# Building a Binder for an ArsR-Type HTH Protein, One Substitution at a Time

The target is an HTH arsR-type domain-containing protein from Actinomycetota.

Target sequence: MARPATVTDEPVALSDRELVARVFRTLGEARRLSIVEMLLERGEMSQSDLFRELGIPQSRASEHLQCLVWCGFLEVERRGKRLHYRIADPRTKTLLHLAYQFLRENQAAIGSCRTLDALPD

Starting binder sequence, an 83-residue minibinder: GSAADARYNRIYRRLARELRRFMDENGVSPEHRKKAMKNLKNPFTFLFFGQSDDDDDDGAGYTDEDARRLMRHMRQFVRILMQ

Backbone model:
């Protein structure tokens, strides 16, 4: 059986610009943004409540949670046999607040930008 | 249960030792070591307990592949801290 030729532990050098782009890409996905907003509003939620509120297949919801946890947006804590999530970094609230302030002045432009329609989320 | 917690702690200690060894080999500063160690537990807890919608998840689904994925993540985390 052929061995996988592309699986490596090769280092990936990433510029600050590339890292900042990753920050925006993480929050620029509708389900991940929804998770973050729910947690900012409610403070803390169990995993089963998050899955219920999202209303998408569990495997997809789990992938979004992993991304948010591994990127440092969420902290996870086991309480009894259940996992609970909260915002890990209070600067997340500030970032979203500024984004909504920008949207308030630019809603029509953002909504009509056909270039964004052609780009993946 | 207490068996799942014991397995969680045993695996966590092993991963922590591996990460420390990697950082020793790469001359990582005390400040960066502290940050890396603080950032191991959160992703591990998700991998061990969070991959199922089952409220009674005991970590039985956690695999050696998950461990390899986490260690690749943590090694890259350390390399970025050092760049």

Every structure and every binding effect described here was computed from structural models; none was measured at the bench.

## The acidic loop and the face of helix 3

What happens if the binder's Asp53, in the loop after helix 2, becomes asparagine (D53N)? The substitution is predicted to be harmless, with no clear gain, so the starting design remains the running best. Asp53 rests against the target's Phe51 and Gln58; Asn53 keeps only Gln58. Asparagine is nearly the same size but uncharged, which suggests that the negative charge matters little here.

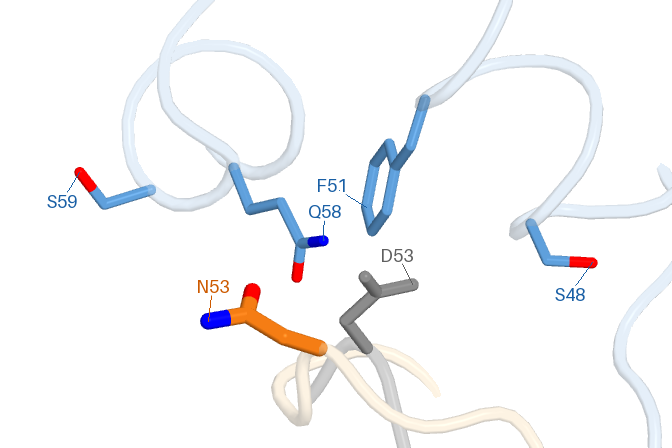
Close-up of D53N with the target's Ser48, Phe51, Gln58 and Ser59; the old side chain is gray, the new one orange and the target's residues blue. These views use one predicted model apiece and draw its polar contacts as dashes; some don't hold up in repeat predictions, and the text doesn't count them.

Can Leu70, in the binder's helix 3, be exchanged for lysine (L70K)? This candidate is a much poorer predicted binder, and it is dropped. Leu70 sits against the target's Trp70, a large aromatic residue. With lysine there, the model no longer settles on a reliable placement, so no new contacts can be read. Probably a charged side chain is a poor partner for that nonpolar surface.

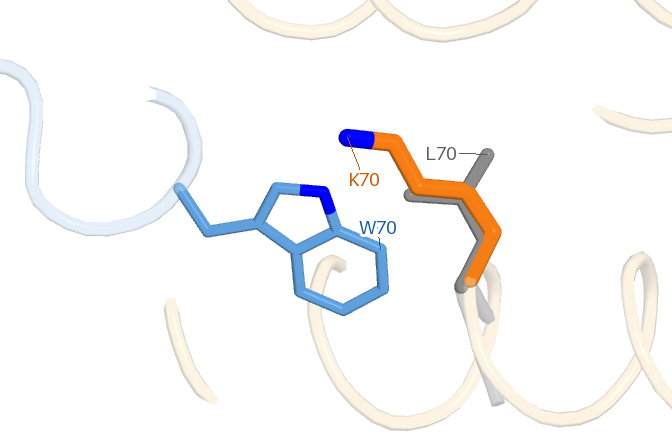
Close-up of L70K, laid onto the earlier design's pose, with the target's Trp70.

## Helix 2 and the far end of helix 3

What do two substitutions do together, N42Y in helix 2 and Q76L in helix 3? Computed binding stays about level, and neither is carried forward. Asn42's side chain hydrogen-bonds to the backbone of the target's Leu74 and Val76 and packs on Glu75; Tyr42 gives up those bonds but packs on Glu75 and Val76. Gln76 loses its hydrogen bond to the backbone of the target's Val12, and Leu76 only grazes Pro11. A new salt bridge from the binder's Lys38 to the target's Glu75 may offset some of this, but the pair cannot be separated.

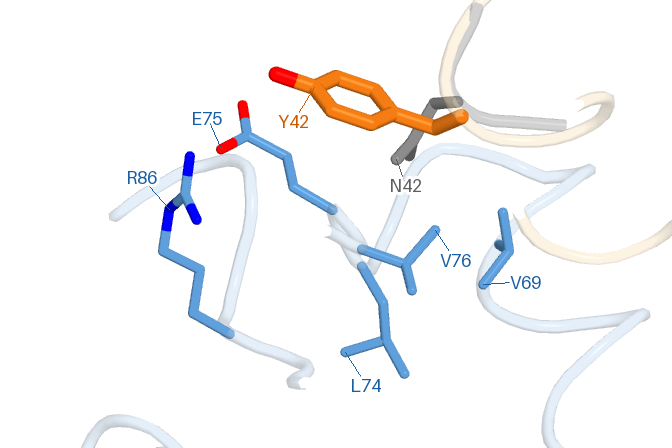
Close-up of N42Y with the target's Val69, Leu74, Glu75, Val76 and Arg86.

How does the end of helix 3 respond to R79D and I80M, made together? The pair is computed to be strongly unfavorable, and the running best stands. Before the change, the binder's Arg79 packs on the target's Pro11 and its Ile80 on Leu19. Afterward the model gives no dependable pose. One possible reason is that aspartate, short and charged, cannot replace arginine's reach over Pro11, but the share owed to I80M is unknown.

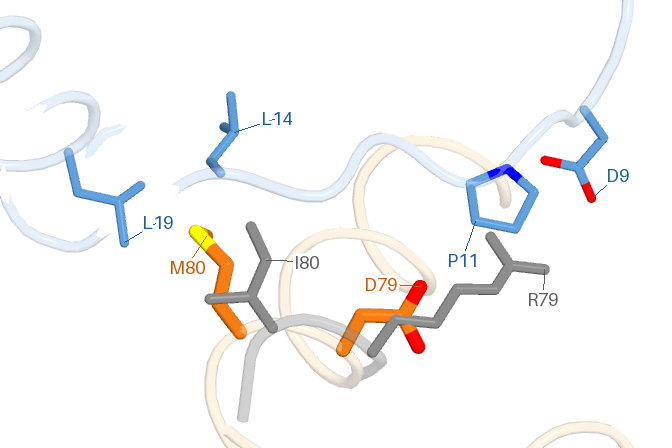
Close-up of R79D and I80M, laid onto the earlier design's pose, with the target's Asp9, Pro11, Leu14 and Leu19.

What if Pro43, in helix 2, is trimmed to alanine (P43A)? Computed binding goes up, and P43A joins the running best. Pro43 packs on the target's Trp70. Ala43 still does, and its backbone now hydrogen-bonds to Trp70 as well, while the binder's Lys38 forms a salt bridge with the target's Glu75. These added polar contacts, gained without losing the packing, are a likely source of the improvement.

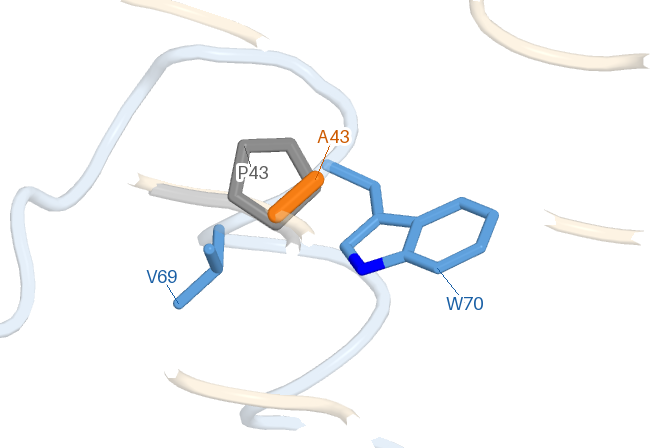
Close-up of P43A with the target's Val69 and Trp70.

Position 79 comes up again, alone this time: what does tyrosine do there (R79Y)? It is a better predicted binder, and R79Y is carried forward alongside P43A. Arg79 touches only the target's Pro11, whereas Tyr79 spreads over Pro11, Val12 and Ala13, and the neighboring Ile80 of the binder now packs on the target's Leu14. A broad aromatic ring probably suits this small, nonpolar stretch of loop better than a charged chain.

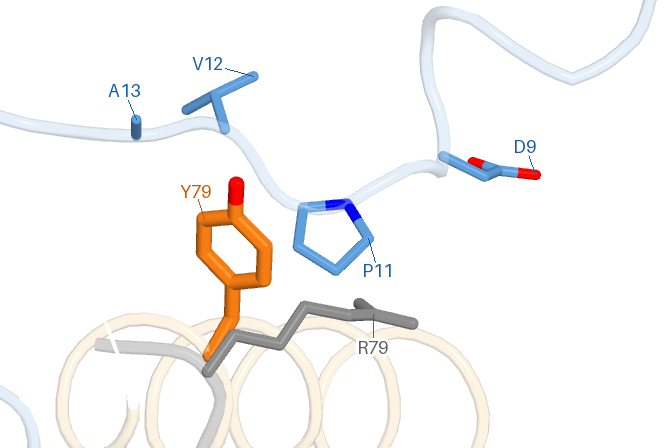
Close-up of R79Y with the target's Asp9, Pro11, Val12 and Ala13.

## The loop facing the target's basic residues

Would a large aromatic side chain serve at the binder's loop residue Asp56 (D56F)? The substitution is predicted to be neutral, and aspartate stays. Both Asp56 and Phe56 pack on the target's Lys81. Aspartate makes no salt bridge there in the model, so phenylalanine perhaps gives up little by losing the charge, and its extra bulk finds no further partner.

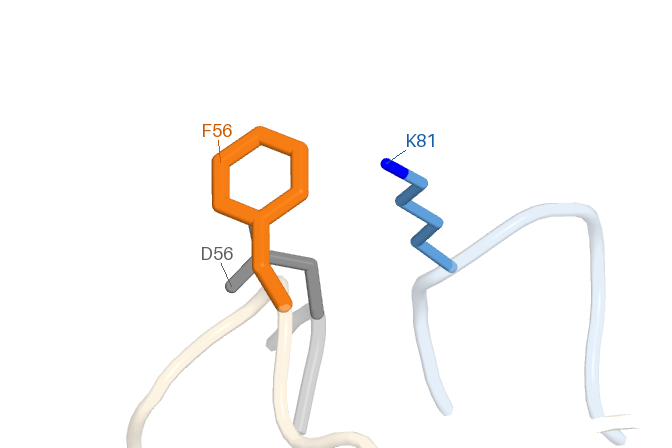
Close-up of D56F with the target's Lys81.

What if the next loop residue over, Asp55, loses its side chain altogether (D55G)? This candidate comes out level with the running best, which is kept. That is surprising on contacts alone: Asp55 hydrogen-bonds to the target's Ser48, through both side chain and backbone of that serine, and forms a salt bridge with Arg82, while Gly55 holds no lasting contact. The listed contacts do not explain so small an effect.

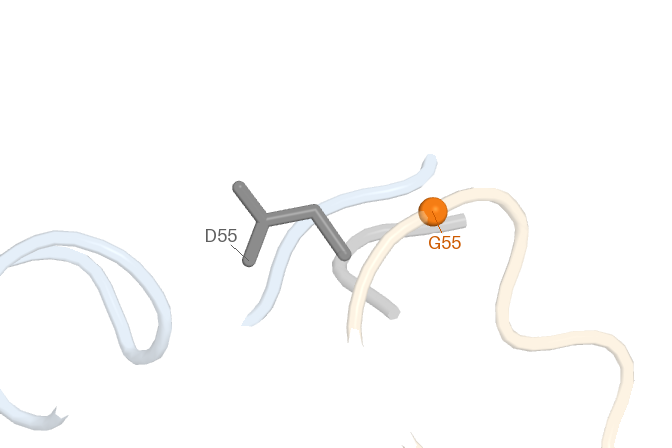
Close-up of D55G, with the old binder laid onto the new pose and no target residue close enough to be drawn.

## Helix 3 beside the target's first loop

How does Gln76 fare when isoleucine replaces it, with no other change (Q76I)? Computed binding goes down sharply, and glutamine is retained. The hydrogen bond from Gln76 to the backbone of the target's Val12 disappears, and Ile76 finds no steady contact of its own. That loss cannot be the whole story, since Q76L also gave it up, alongside N42Y, without a visible penalty. Here, though, the binder's Tyr79 also leaves the target's Ala13 and its Ile80 leaves Leu14, which may add to the cost.

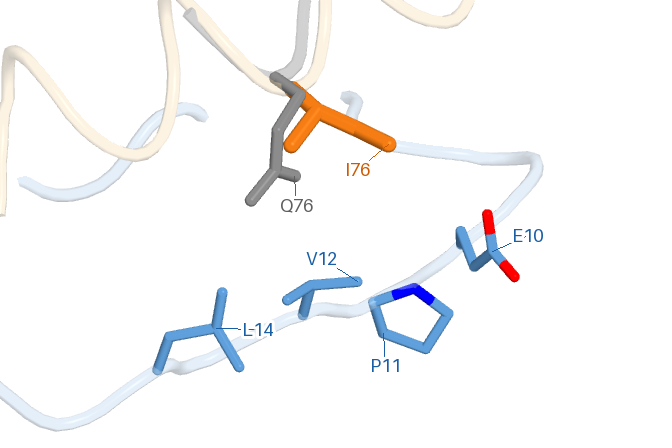
Close-up of Q76I with the target's Glu10, Pro11, Val12 and Leu14.

Does Tyr79 need its hydroxyl group, or will phenylalanine do (Y79F)? Phenylalanine is predicted to be harmless but no improvement, so tyrosine stays. Both side chains pack on the target's Pro11, Val12 and Ala13. The aromatic ring, rather than the hydroxyl, therefore seems to be the useful part.

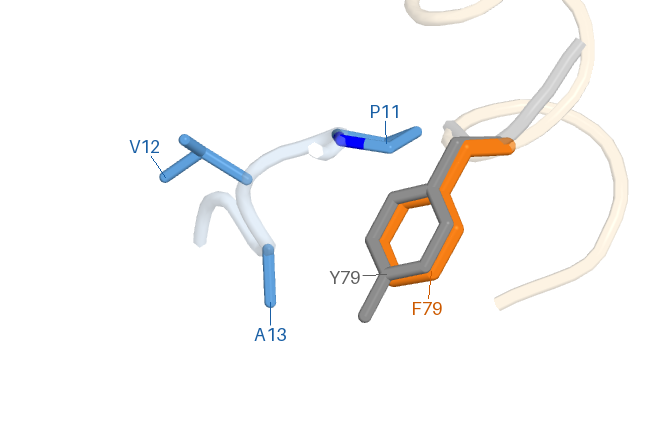
Close-up of Y79F with the target's Pro11, Val12 and Ala13.

## Position 42, against the target's strand

What does a small nonpolar residue do at position 42 in helix 2 (N42V)? This is a far poorer predicted binder, and asparagine remains. Val42 makes neither of Asn42's hydrogen bonds to the backbone of the target's Leu74 and Val76, and it merely brushes Val69 and Val76. Nearby, the Lys38 salt bridge to Glu75 and the Ala43 hydrogen bond to Trp70 vanish too. Valine probably fails because it offers neither polarity nor enough reach; Tyr42 at least packed firmly.

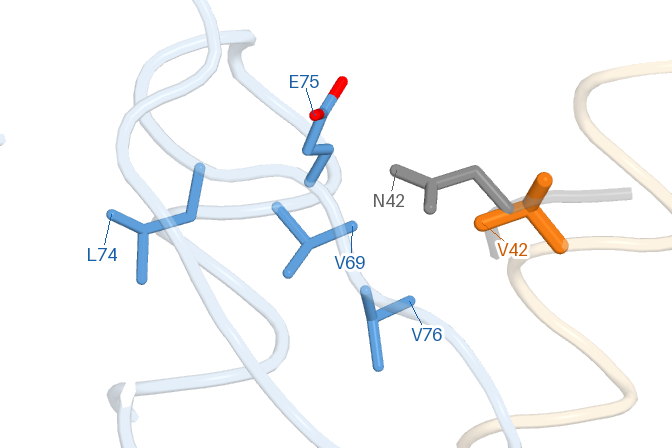
Close-up of N42V with the target's Val69, Leu74, Glu75 and Val76.

And a charged residue at the same place, N42D, combined with D53G in the loop? The two together leave computed binding essentially unchanged, and neither is adopted. Asp42 keeps a hydrogen bond to the backbone of the target's Val76 and packs on Glu75 and Val76. Gly53 has only faint contact with Gln47, Phe51 and Gln58. Retaining part of Asn42's polar contact may be why this candidate holds up, though either substitution could be masking the other.

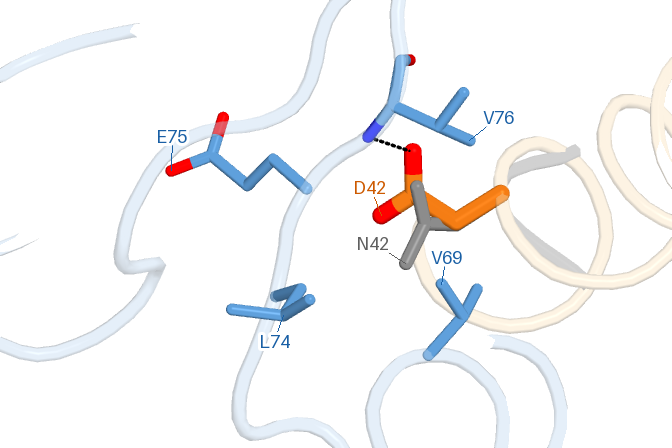
Close-up of N42D with the target's Val69, Leu74, Glu75 and Val76.

## Where helix 3 meets the loop

What if Arg69, in helix 3, becomes histidine (R69H)? Predicted binding barely moves, and arginine holds its place for now. Arg69 hydrogen-bonds to the target's Gln66; His69 drops that bond and packs on Trp70 instead. One contact appears to be traded for another of similar worth.

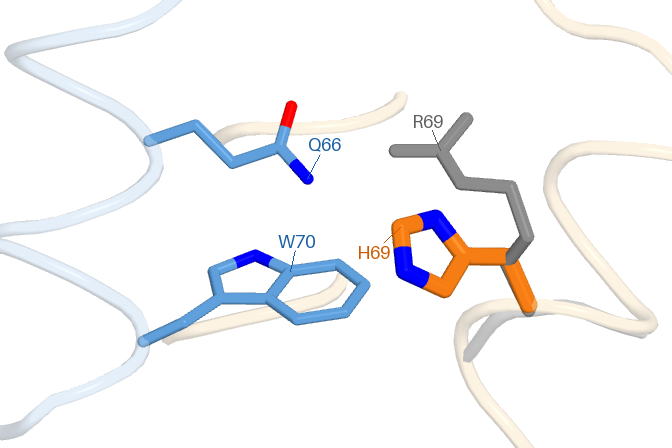
Close-up of R69H with the target's Gln66 and Trp70.

How do D53G and R69E perform as a pair? Together they are computed to be favorable, and both enter the running best with P43A and R79Y. The contacts do not show why: Gly53 only skims the target's Gln47, Ser48 and Phe51, and Glu69, having lost the hydrogen bond to Gln66, just meets Trp70. D53G was neutral beside N42D, but R69E has not been tried alone, so the gain belongs to the pair.

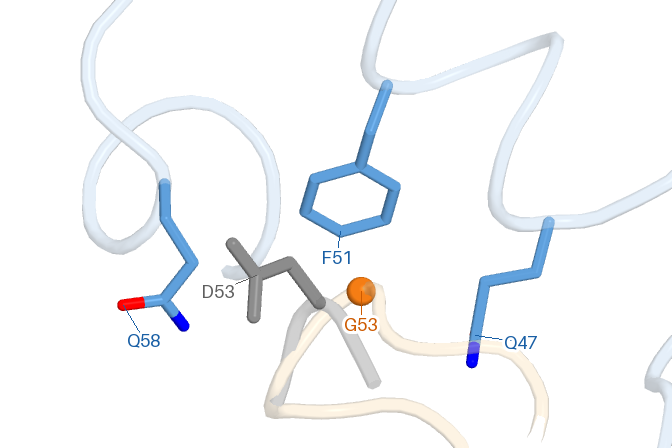
Close-up of D53G with the target's Gln47, Phe51 and Gln58.

## The loop's acid and the end of helix 2

Does a longer acid help at position 55 (D55E)? It is predicted to make no real difference, and aspartate stays. Glu55 keeps the packing and salt bridge with the target's Arg82 but loses the hydrogen bonds to Ser48. Since glycine was also tolerated here, the position probably contributes little overall.

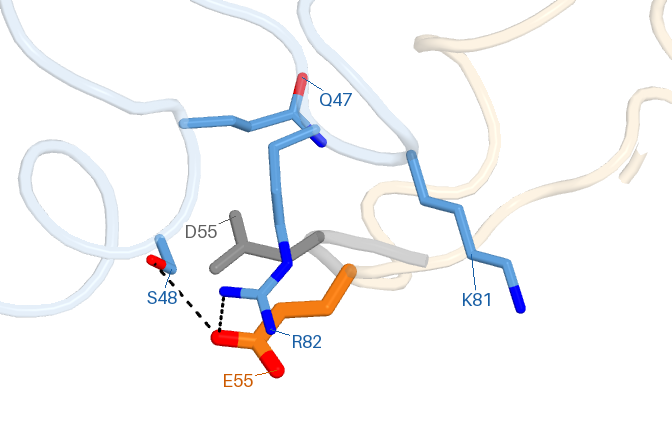
Close-up of D55E with the target's Gln47, Ser48, Lys81 and Arg82.

Could Phe49, near the end of helix 2, be replaced by glutamate to pair with a target arginine (F49E)? The substitution is predicted to be very harmful, and it is rejected. Glu49 does form a salt bridge with the target's Arg78 and still packs on Leu83. Even so, Phe49's packing on Arg78 and its backbone hydrogen bond to Gln47 are gone. The bulky nonpolar ring seems to be worth more here than the added charge pair.

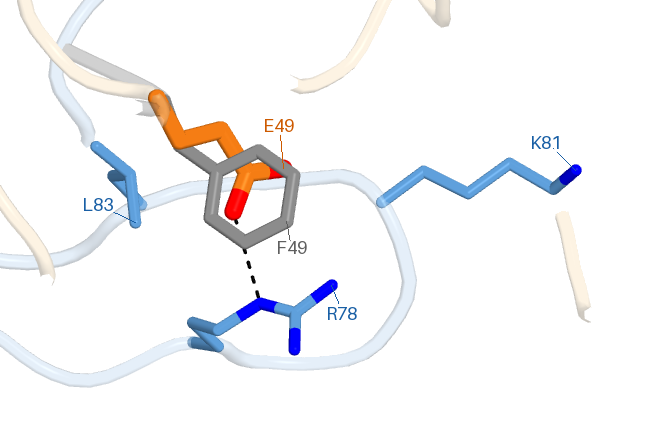
Close-up of F49E with the target's Arg78, Lys81 and Leu83.

The overall best is therefore the starting design with P43A, D53G, R69E and R79Y, and it is a far better predicted binder than the start.

Final binder sequence: GSAADARYNRIYRRLARELRRFMDENGVSPEHRKKAMKNLKNAFTFLFFGQSGDDDDDGAGYTDEDARELMRHMRQFVYILMQ

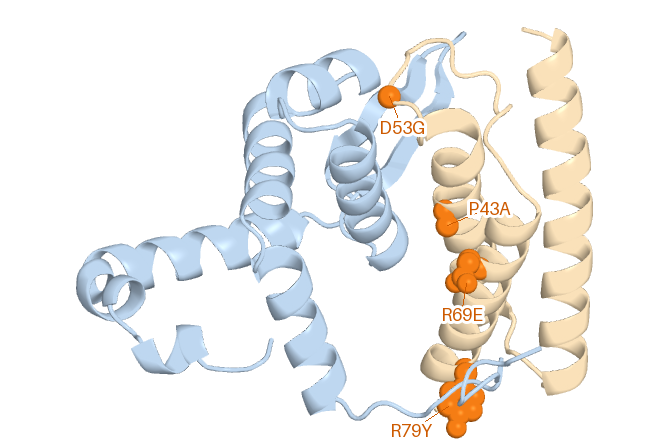
The whole final complex, with the target in pale blue, the binder in pale orange and the side chains that differ from the start as orange spheres.

## What this target wants from a binder

The predictions favor a nonpolar surface against the target's Trp70. Leucine at binder position 70 serves it and lysine does not, while alanine at 43 improves on proline. They also favor phenylalanine at 49, over the target's Arg78 and Leu83; a glutamate there is best avoided, even though it finds a salt bridge.

Beside the target's Pro11, Val12 and Ala13, an aromatic residue at 79 is favored, with tyrosine and phenylalanine about equal. Aspartate there did badly, but only in company with I80M. At 76, glutamine is the safer choice: isoleucine is predicted to be costly, while leucine was tolerated only alongside N42Y.

At 42, facing the target's Leu74, Glu75 and Val76, the predictions favor a side chain that can hydrogen-bond or pack firmly. Asparagine does both, valine does neither well, and tyrosine and aspartate held level, each with a second substitution present.

The loop is more forgiving. Positions 53, 55 and 56 accept changes with little predicted effect, so a visible salt bridge, such as Asp55 with the target's Arg82, is no proof of importance. Glycine at 53 and glutamate at 69 are favored as a pair, for reasons the contacts leave open.